# Mutating a minibinder against a Rap1a immunity protein domain-containing protein

The target, a Rap1a immunity protein domain-containing protein from Pseudomonadota: MKQVIGAATGLLISCSLVIAQEPPPHPILTKEQFLSYSAGAIVAGMYCEKLELNGDFFAGYEYGTGISPSLDPYFRSEMKRLEKEAKGDLKSYCSLARLMFYKANKPKPLVAPLLIDKP

The starting design, a 70-residue minibinder: MKKLAIIPYPYDSAPEALKKAAKELGLDPDKLKFFDIGGNPSAVVHTDDDVVAILISEDGMVEAYETEAE

Structure prediction before any mutation:
Amino acid sequence: MKQVIGAATGLLISCSLVIAQEPPPHPILTKEQFLSYSAGAIVAGMYCEKLELNGDFFAGYEYGTGISPSLDPYFRSEMKRLEKEAKGDLKSYCSLARLMFYKANKPKPLVAPLLIDKP
Amino acid sequence: MKKLAIIPYPYDSAPEALKKAAKELGLDPDKLKFFDIGGNPSAVVHTDDDVVAILISEDGMVEAYETEAE
Repeated sequence: MKQVIGAATGLLISCSLVIAQEPPPHPILTKEQFLSYSAGAIVAGMYCEKLELNGDFFAGYEYGTGISPSLDPYFRSEMKRLEKEAKGDLKSYCSLARLMFYKANKPKPLVAPLLIDKP
Repeated sequence: MKKLAIIPYPYDSAPEALKKAAKELGLDPDKLKFFDIGGNPSAVVHTDDDVVAILISEDGMVEAYETEAE
């Protein structure tokens, strides 16, 4: 089962238009997706000058799901991998992380509001 | 940020889809910088004062966004 799921099943892809009519923040995230997104946002908070981690969102998510990133070896692996990606082209990384996670993006961040403005 | 396009088409691989989308937007696919955050393959290319990000969404759609560079 190759890339059909990731790209090719065009009929199912059309469902994003239907989802766009629904309210925001509810993508069903797998544990691995959340851990990688968390790693990505944390790396951005460490290296991107204008962004910092949204601690309130993380506290709420950990409470609601019981998932704690710092205890998971996959999260640690993703931190190392994404840190390397960010250092390879920090300006591009920060722009992408802002699109994905910046809370004040309009209409909303593409993934979740994991980043906020650094004062 | 501005949503530029949604392009639903079948692909064998994420890099191929991202490069094709860049070409359709008039961008140089050889200048793409690839990232993978959350299992979502992405590519970024800088224009004059802006940046274009091309992503494959959870639904498998190729989406492109433009925003000011960091």

The site was largely helical, with a hydrophobic patch formed by target Y37, Y93, L96, L99, M100 and F101. Polar target residues, including Q33, S36, R81, E85, S92, S95 and R98, also contributed. The binder presented its β-strands to this surface. Its second strand supplied F35, D36 and I37, followed by G38 in a loop, while later strands and both chain ends made further contacts.

All structures and binding outcomes described here came from computational prediction, and none was measured. Mutations always refer to the binder, and target residues are identified as such.

1. With M1L and I37A, predicted binding came out far weaker than for the starting design, which was retained. The variant could not be placed reliably on the target. I37, on strand 2, had lain against target Y37, Y93, L96, M100 and F101, and the terminal M1 against target L99 and L110. Alanine cannot fill the space of an isoleucine, so lost hydrophobic packing was a likely cause, although M1L may have contributed.

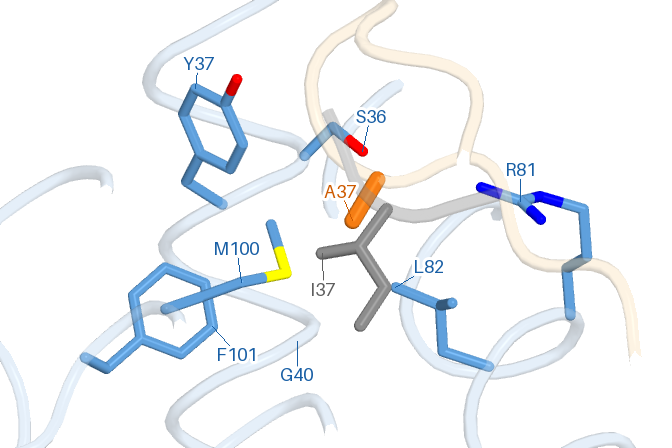
I37A near target Y37, M100 and F101, with the old side chain in gray, the new one in orange and target residues in blue. In every panel, a dashed line is a polar contact in that particular model; only those that persist from model to model count as bonds in the text.

2. The K33R and N40I mutations boosted predicted affinity, and both were carried forward. On strand 2, K33 had only grazed target D89 and S92, whereas arginine formed a salt bridge with target D89 and a hydrogen bond to the backbone of target G88. Its broad guanidinium group can serve several partners at once. On strand 3, N40I traded a hydrogen bond to target Y37 for nonpolar contact with target Y37 and M100. Either change could explain the gain.

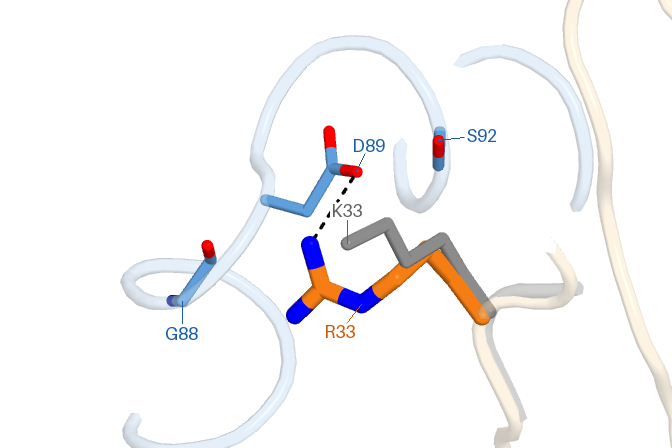
K33R beside target G88, D89 and S92.

3. After E68A and E70Q, modelled binding moved upward relative to the best design so far, and the pair was kept. Position 68, on strand 5, had no lasting target contact in either form. The terminal residue 70 stayed against target R98 but lost its salt bridge there, along with its contacts to target C94 and S95. Meanwhile, M1 gained a backbone-to-backbone hydrogen bond with target K106 and contact with target P109. The local contacts did not explain the improvement, though these distant gains may have helped.

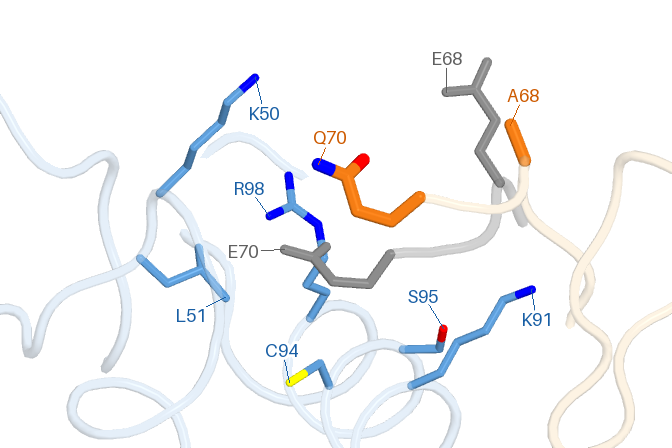
E70Q and E68A with target C94, S95 and R98.

4. When H46Y and L55I were introduced, the computed verdict was impaired binding, and neither was kept. On strand 3, tyrosine replaced the histidine's hydrogen bond to target S92 with bonds to target S95 and the backbone of target K91. On strand 4, residue 55 moved from target L110 to target H26, and elsewhere M1 lost target P109. New hydrogen bonds thus did not guarantee a better design, though the cost could not be assigned to either mutation.

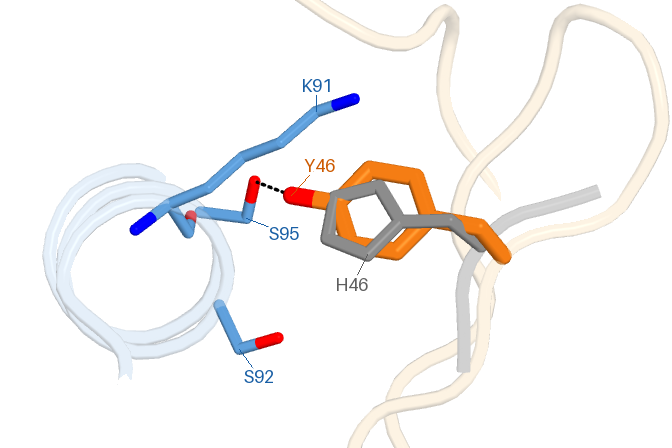
H46Y next to target K91, S92 and S95.

5. With the best design so far as the baseline, F35S and G38H sharply lowered predicted affinity and were discarded. No dependable complex emerged. F35 had rested on target E85, S92, Y93 and L96, a surface that a small polar serine could hardly cover. G38 had hydrogen-bonded through its backbone to target S36, and histidine may have crowded or reshaped that loop. Either loss might have been enough.

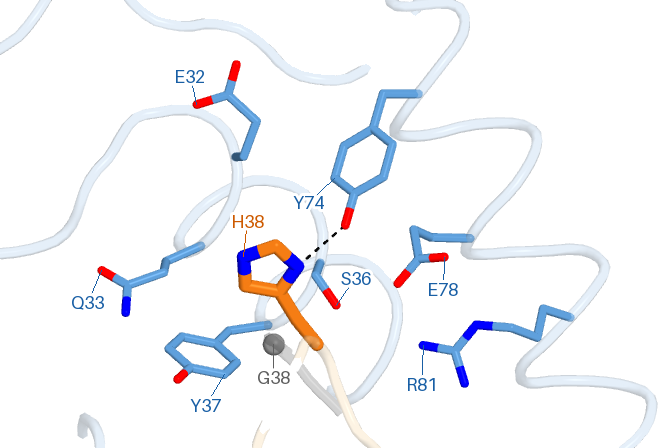
G38H among target Q33, S36, Y37 and R81.

6. With V44Q and E63Q, computed binding came out far weaker than for the best design so far, which stood. Q44, on strand 3, still met target S92 and L96, but brought a polar amide to a partly hydrophobic spot, where shedding water may have been costly. On strand 5, residue 63 lost its hydrogen bond to target H26. M1 also let go of target K106, P109 and L110, so the disturbance reached beyond the mutated positions.

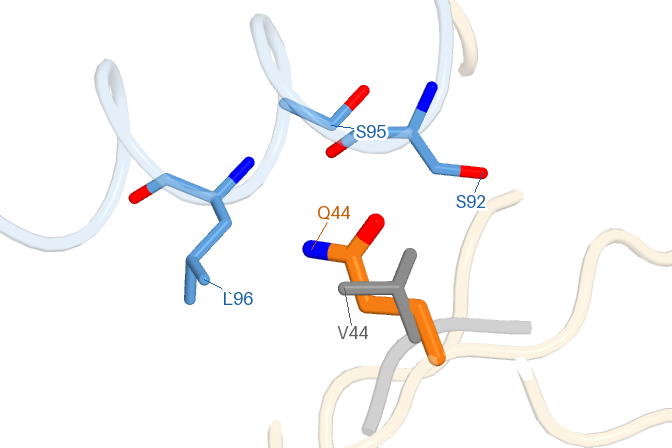
V44Q facing target S92, S95 and L96.

7. The L55I and Q70E mutations compromised predicted affinity and were dropped. L55 had sat against target L110, whereas isoleucine, which branches closer to the backbone, only brushed target L96 and L110. E70 regained its salt bridge with target R98, while M1 lost target K106 and P109. This mirrored variant 3 and suggested that the terminal charge pair was worth little, although L55I confounded the comparison.

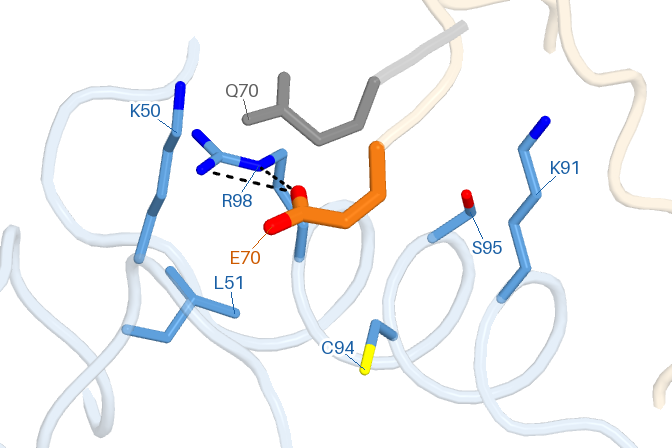
Q70E near target C94, S95 and R98.

8. After G38Y and L55I, modelled binding moved steeply downward, and the best design so far was unchanged. The prediction gave no trustworthy arrangement in which to inspect the former contacts of G38 with target S36 or L55 with target L110. Because L55I had appeared in two milder setbacks, the bulky ring at position 38 was the stronger suspect.

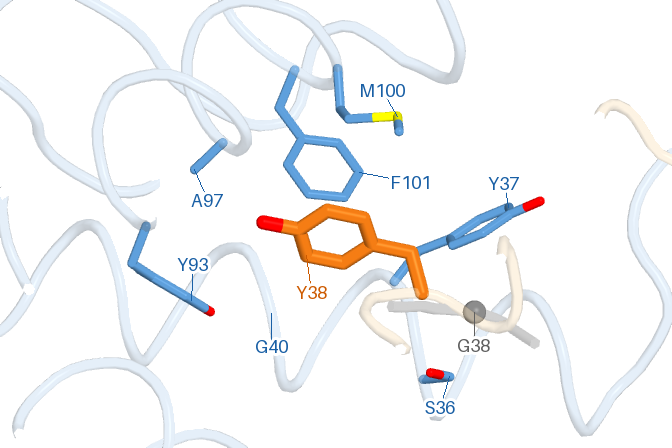
G38Y amid target S36, Y37, Y93, M100 and F101.

9. When V51K and Q70E were introduced, the prediction was severe impairment of binding, so both were rejected. On strand 4, K51 touched target S95 as valine had, but E70 held no steady contact, and M1 lost target P109. Replacing a compact, strand-favoring valine with a charged side chain near target K91 may have been unfavorable, but the contacts did not clearly account for so large a drop.

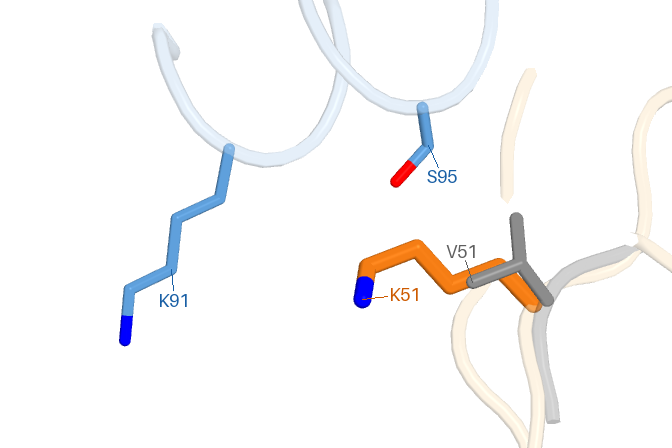
V51K alongside target K91 and S95.

10. Against the best design so far, E58A and E63M kept predicted affinity at about baseline and were not adopted. Residue 58, on strand 4, lost its hydrogen bond to target Q33, and residue 63 lost its bond to target H26. That histidine instead hydrogen-bonded to binder Y65 and touched binder L55. Both glutamates appeared replaceable, perhaps through this compensation, which cast more suspicion on V44Q in variant 6.

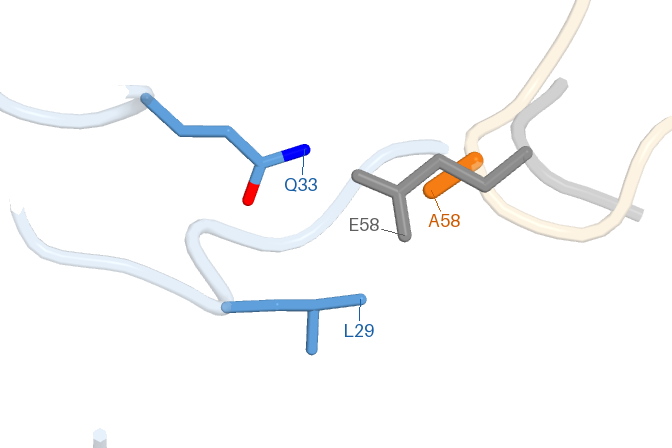
E58A with target L29 and Q33.

11. With G38T and S57H, predicted binding came out far weaker, and the pair was set aside. T38 reached target Y37, F101 and V111, while the backbone hydrogen bond to target S36 passed to binder I37. On strand 4, S57 had scarcely reached target H26, and histidine found no stable partner. M1 lost target K106, P109 and L110. The added packing at position 38 may have come at the expense of the fit elsewhere.

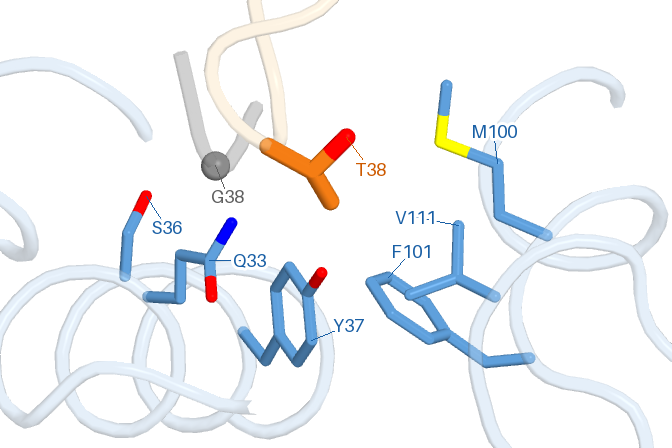
G38T beside target S36, Y37, F101 and V111.

12. The G38M and S42T mutations severely compromised computed affinity and were not retained. The binding mode was too uncertain to interpret. S42, on strand 3, had contacted target L96, and threonine added only a methyl group there. Methionine was a much larger change to the loop that met target S36, so it seemed the likelier cause, despite its flexibility.

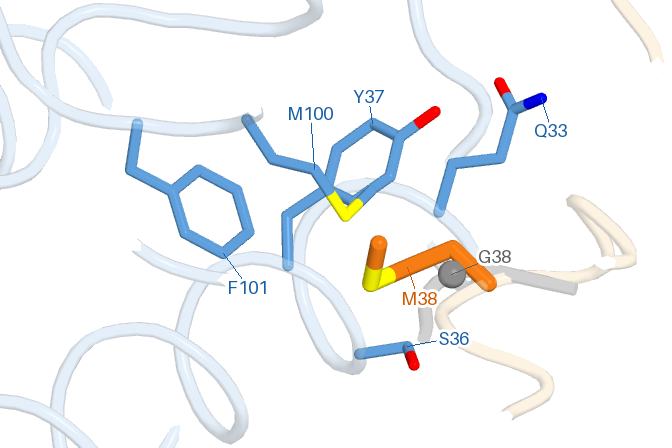
G38M near target S36, Y37, M100 and F101.

13. After K3L and E58Q, modelled binding moved upward, and this variant became the best design so far. On strand 1, K3 had made no persistent contact, whereas leucine lay against target E22, whose side chain has a nonpolar stem. Residue 58, now a neutral amide, switched its hydrogen bond from target Q33 to target H26. The binder also shifted, bringing I6 onto target P24 and I54 onto target S95, while M1 left target P109 and L110. The benefit may have come from this reseating as much as from either side chain.

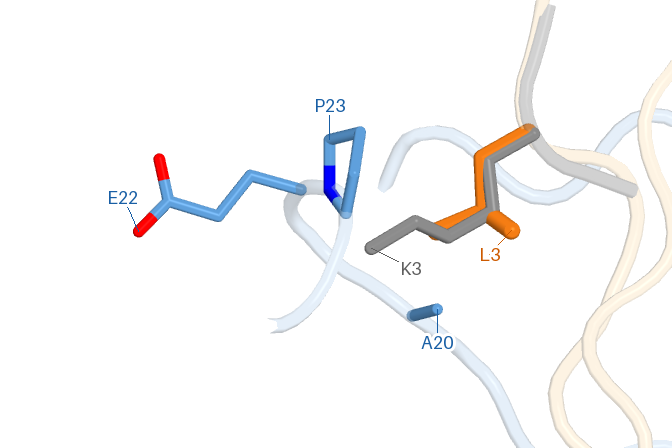
K3L with target A20, E22 and P23, the old binder superimposed on the new pose.

14. When L4M and R33I were introduced, the computed verdict was weaker binding, and neither was carried forward. Position 4, on strand 1, had no steady target contact before or after. I33 touched target D89 and S92 but could not reproduce arginine's salt bridge to target D89 or its hydrogen bond to target G88. The binder shifted, and I54 lost target S95, L96 and L99. Together with variant 2, this suggested that R33 served as a polar anchor.

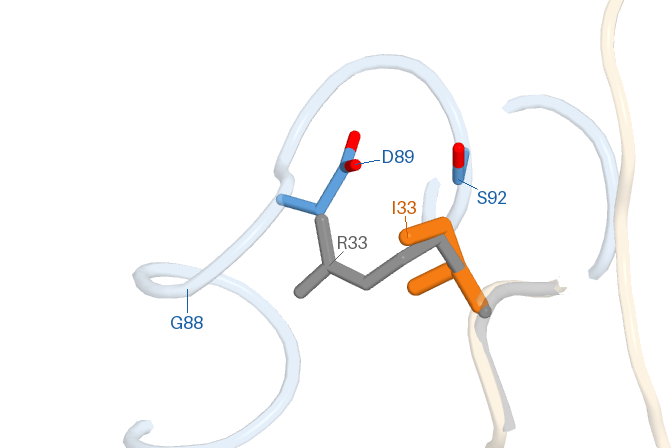
R33I next to target G88, D89 and S92.

15. Relative to the best design so far, L25F and G38V greatly lowered predicted affinity and were discarded. Position 25, in the binder's helix, did not engage the target in either form. V38 met target Y37, M100 and F101 in place of glycine's bond to target S36. The binder moved, separating I6 from target P24 and F35 from target E85. Every replacement of G38 had accompanied a large predicted loss, suggesting a need for glycine's small size or backbone freedom, although none was tested alone.

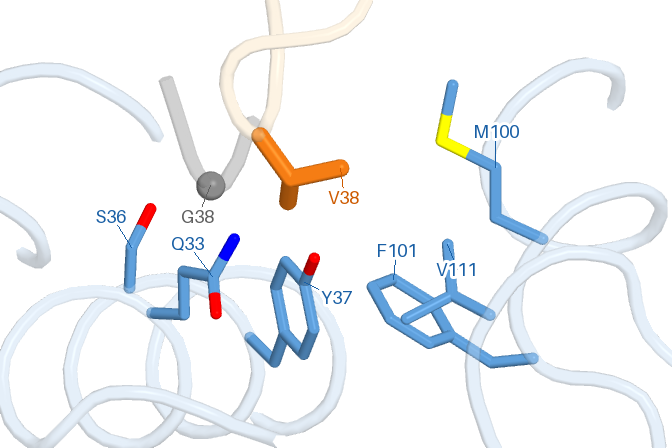
G38V among target S36, Y37, M100 and F101.

16. With L25F and Y65M, modelled binding came out far weaker than for the best design so far, which was retained. On strand 5, Y65 had lain against target P23, L99 and L110. The variant bound in a different orientation, with M65 against target F34, Y37, A112 and L114. The aromatic ring may have helped to fix the earlier orientation. F25 again made no steady contact, but an effect on the binder's fold could not be excluded, here or in variant 15.

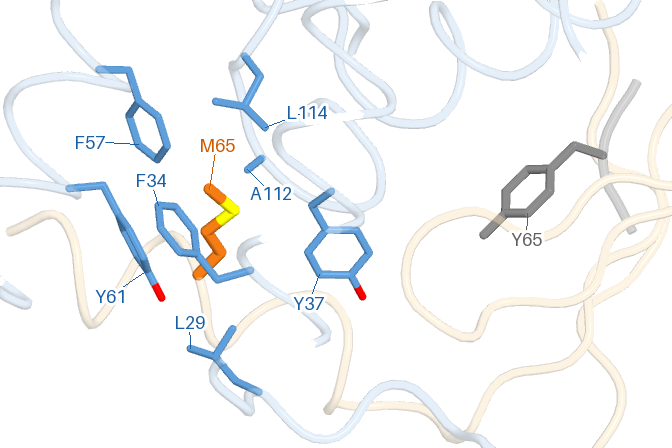
Y65M with target F34, Y37, A112 and L114, the old binder overlaid on the new pose.

The best design overall was variant 13, which carried K3L, K33R, N40I, E58Q, E68A and E70Q. It was predicted to bind far better than the starting design, and its interface was modelled with confidence.

Its sequence: MKLLAIIPYPYDSAPEALKKAAKELGLDPDKLRFFDIGGIPSAVVHTDDDVVAILISQDGMVEAYETAAQ

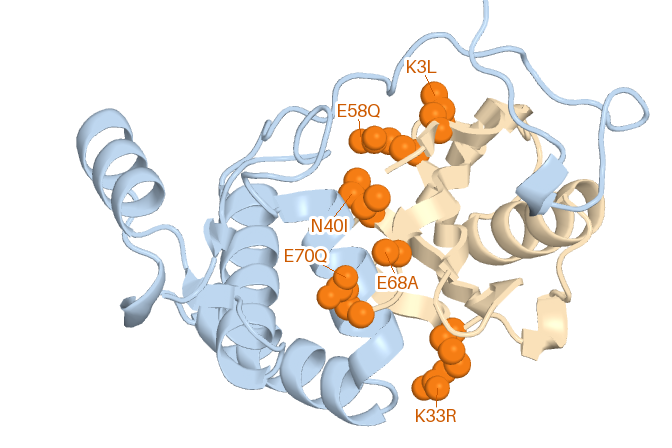
The whole final complex, with the target in pale blue, the binder in pale orange and the side chains that differ from the start as orange spheres.

The predictions favored a binder that covered the target's hydrophobic patch with an aromatic F35 and aliphatic I37 and I40, supported by I54, I56 and Y65 around target L99. Backbone hydrogen bonds ran from D36 to target R81 and E85, from G38 to target S36, and from M1 to target K106. At the edges, the preferred design placed arginine at 33 beside target D89, leucine at 3 against target E22, and neutral glutamines at 58 and 70 near target H26 and R98, respectively.

Because mutations came in pairs, these single-position preferences remained inferences. The predictions argued most consistently against any side chain at position 38. They also disfavored variants that shrank F35 or I37, removed the ring at 65, put isoleucine at 33 or 55, or exchanged the valines at 44 and 51 for long polar residues. Overall, they favored keeping the hydrophobic center and its glycine loop intact while adjusting the contacts around them.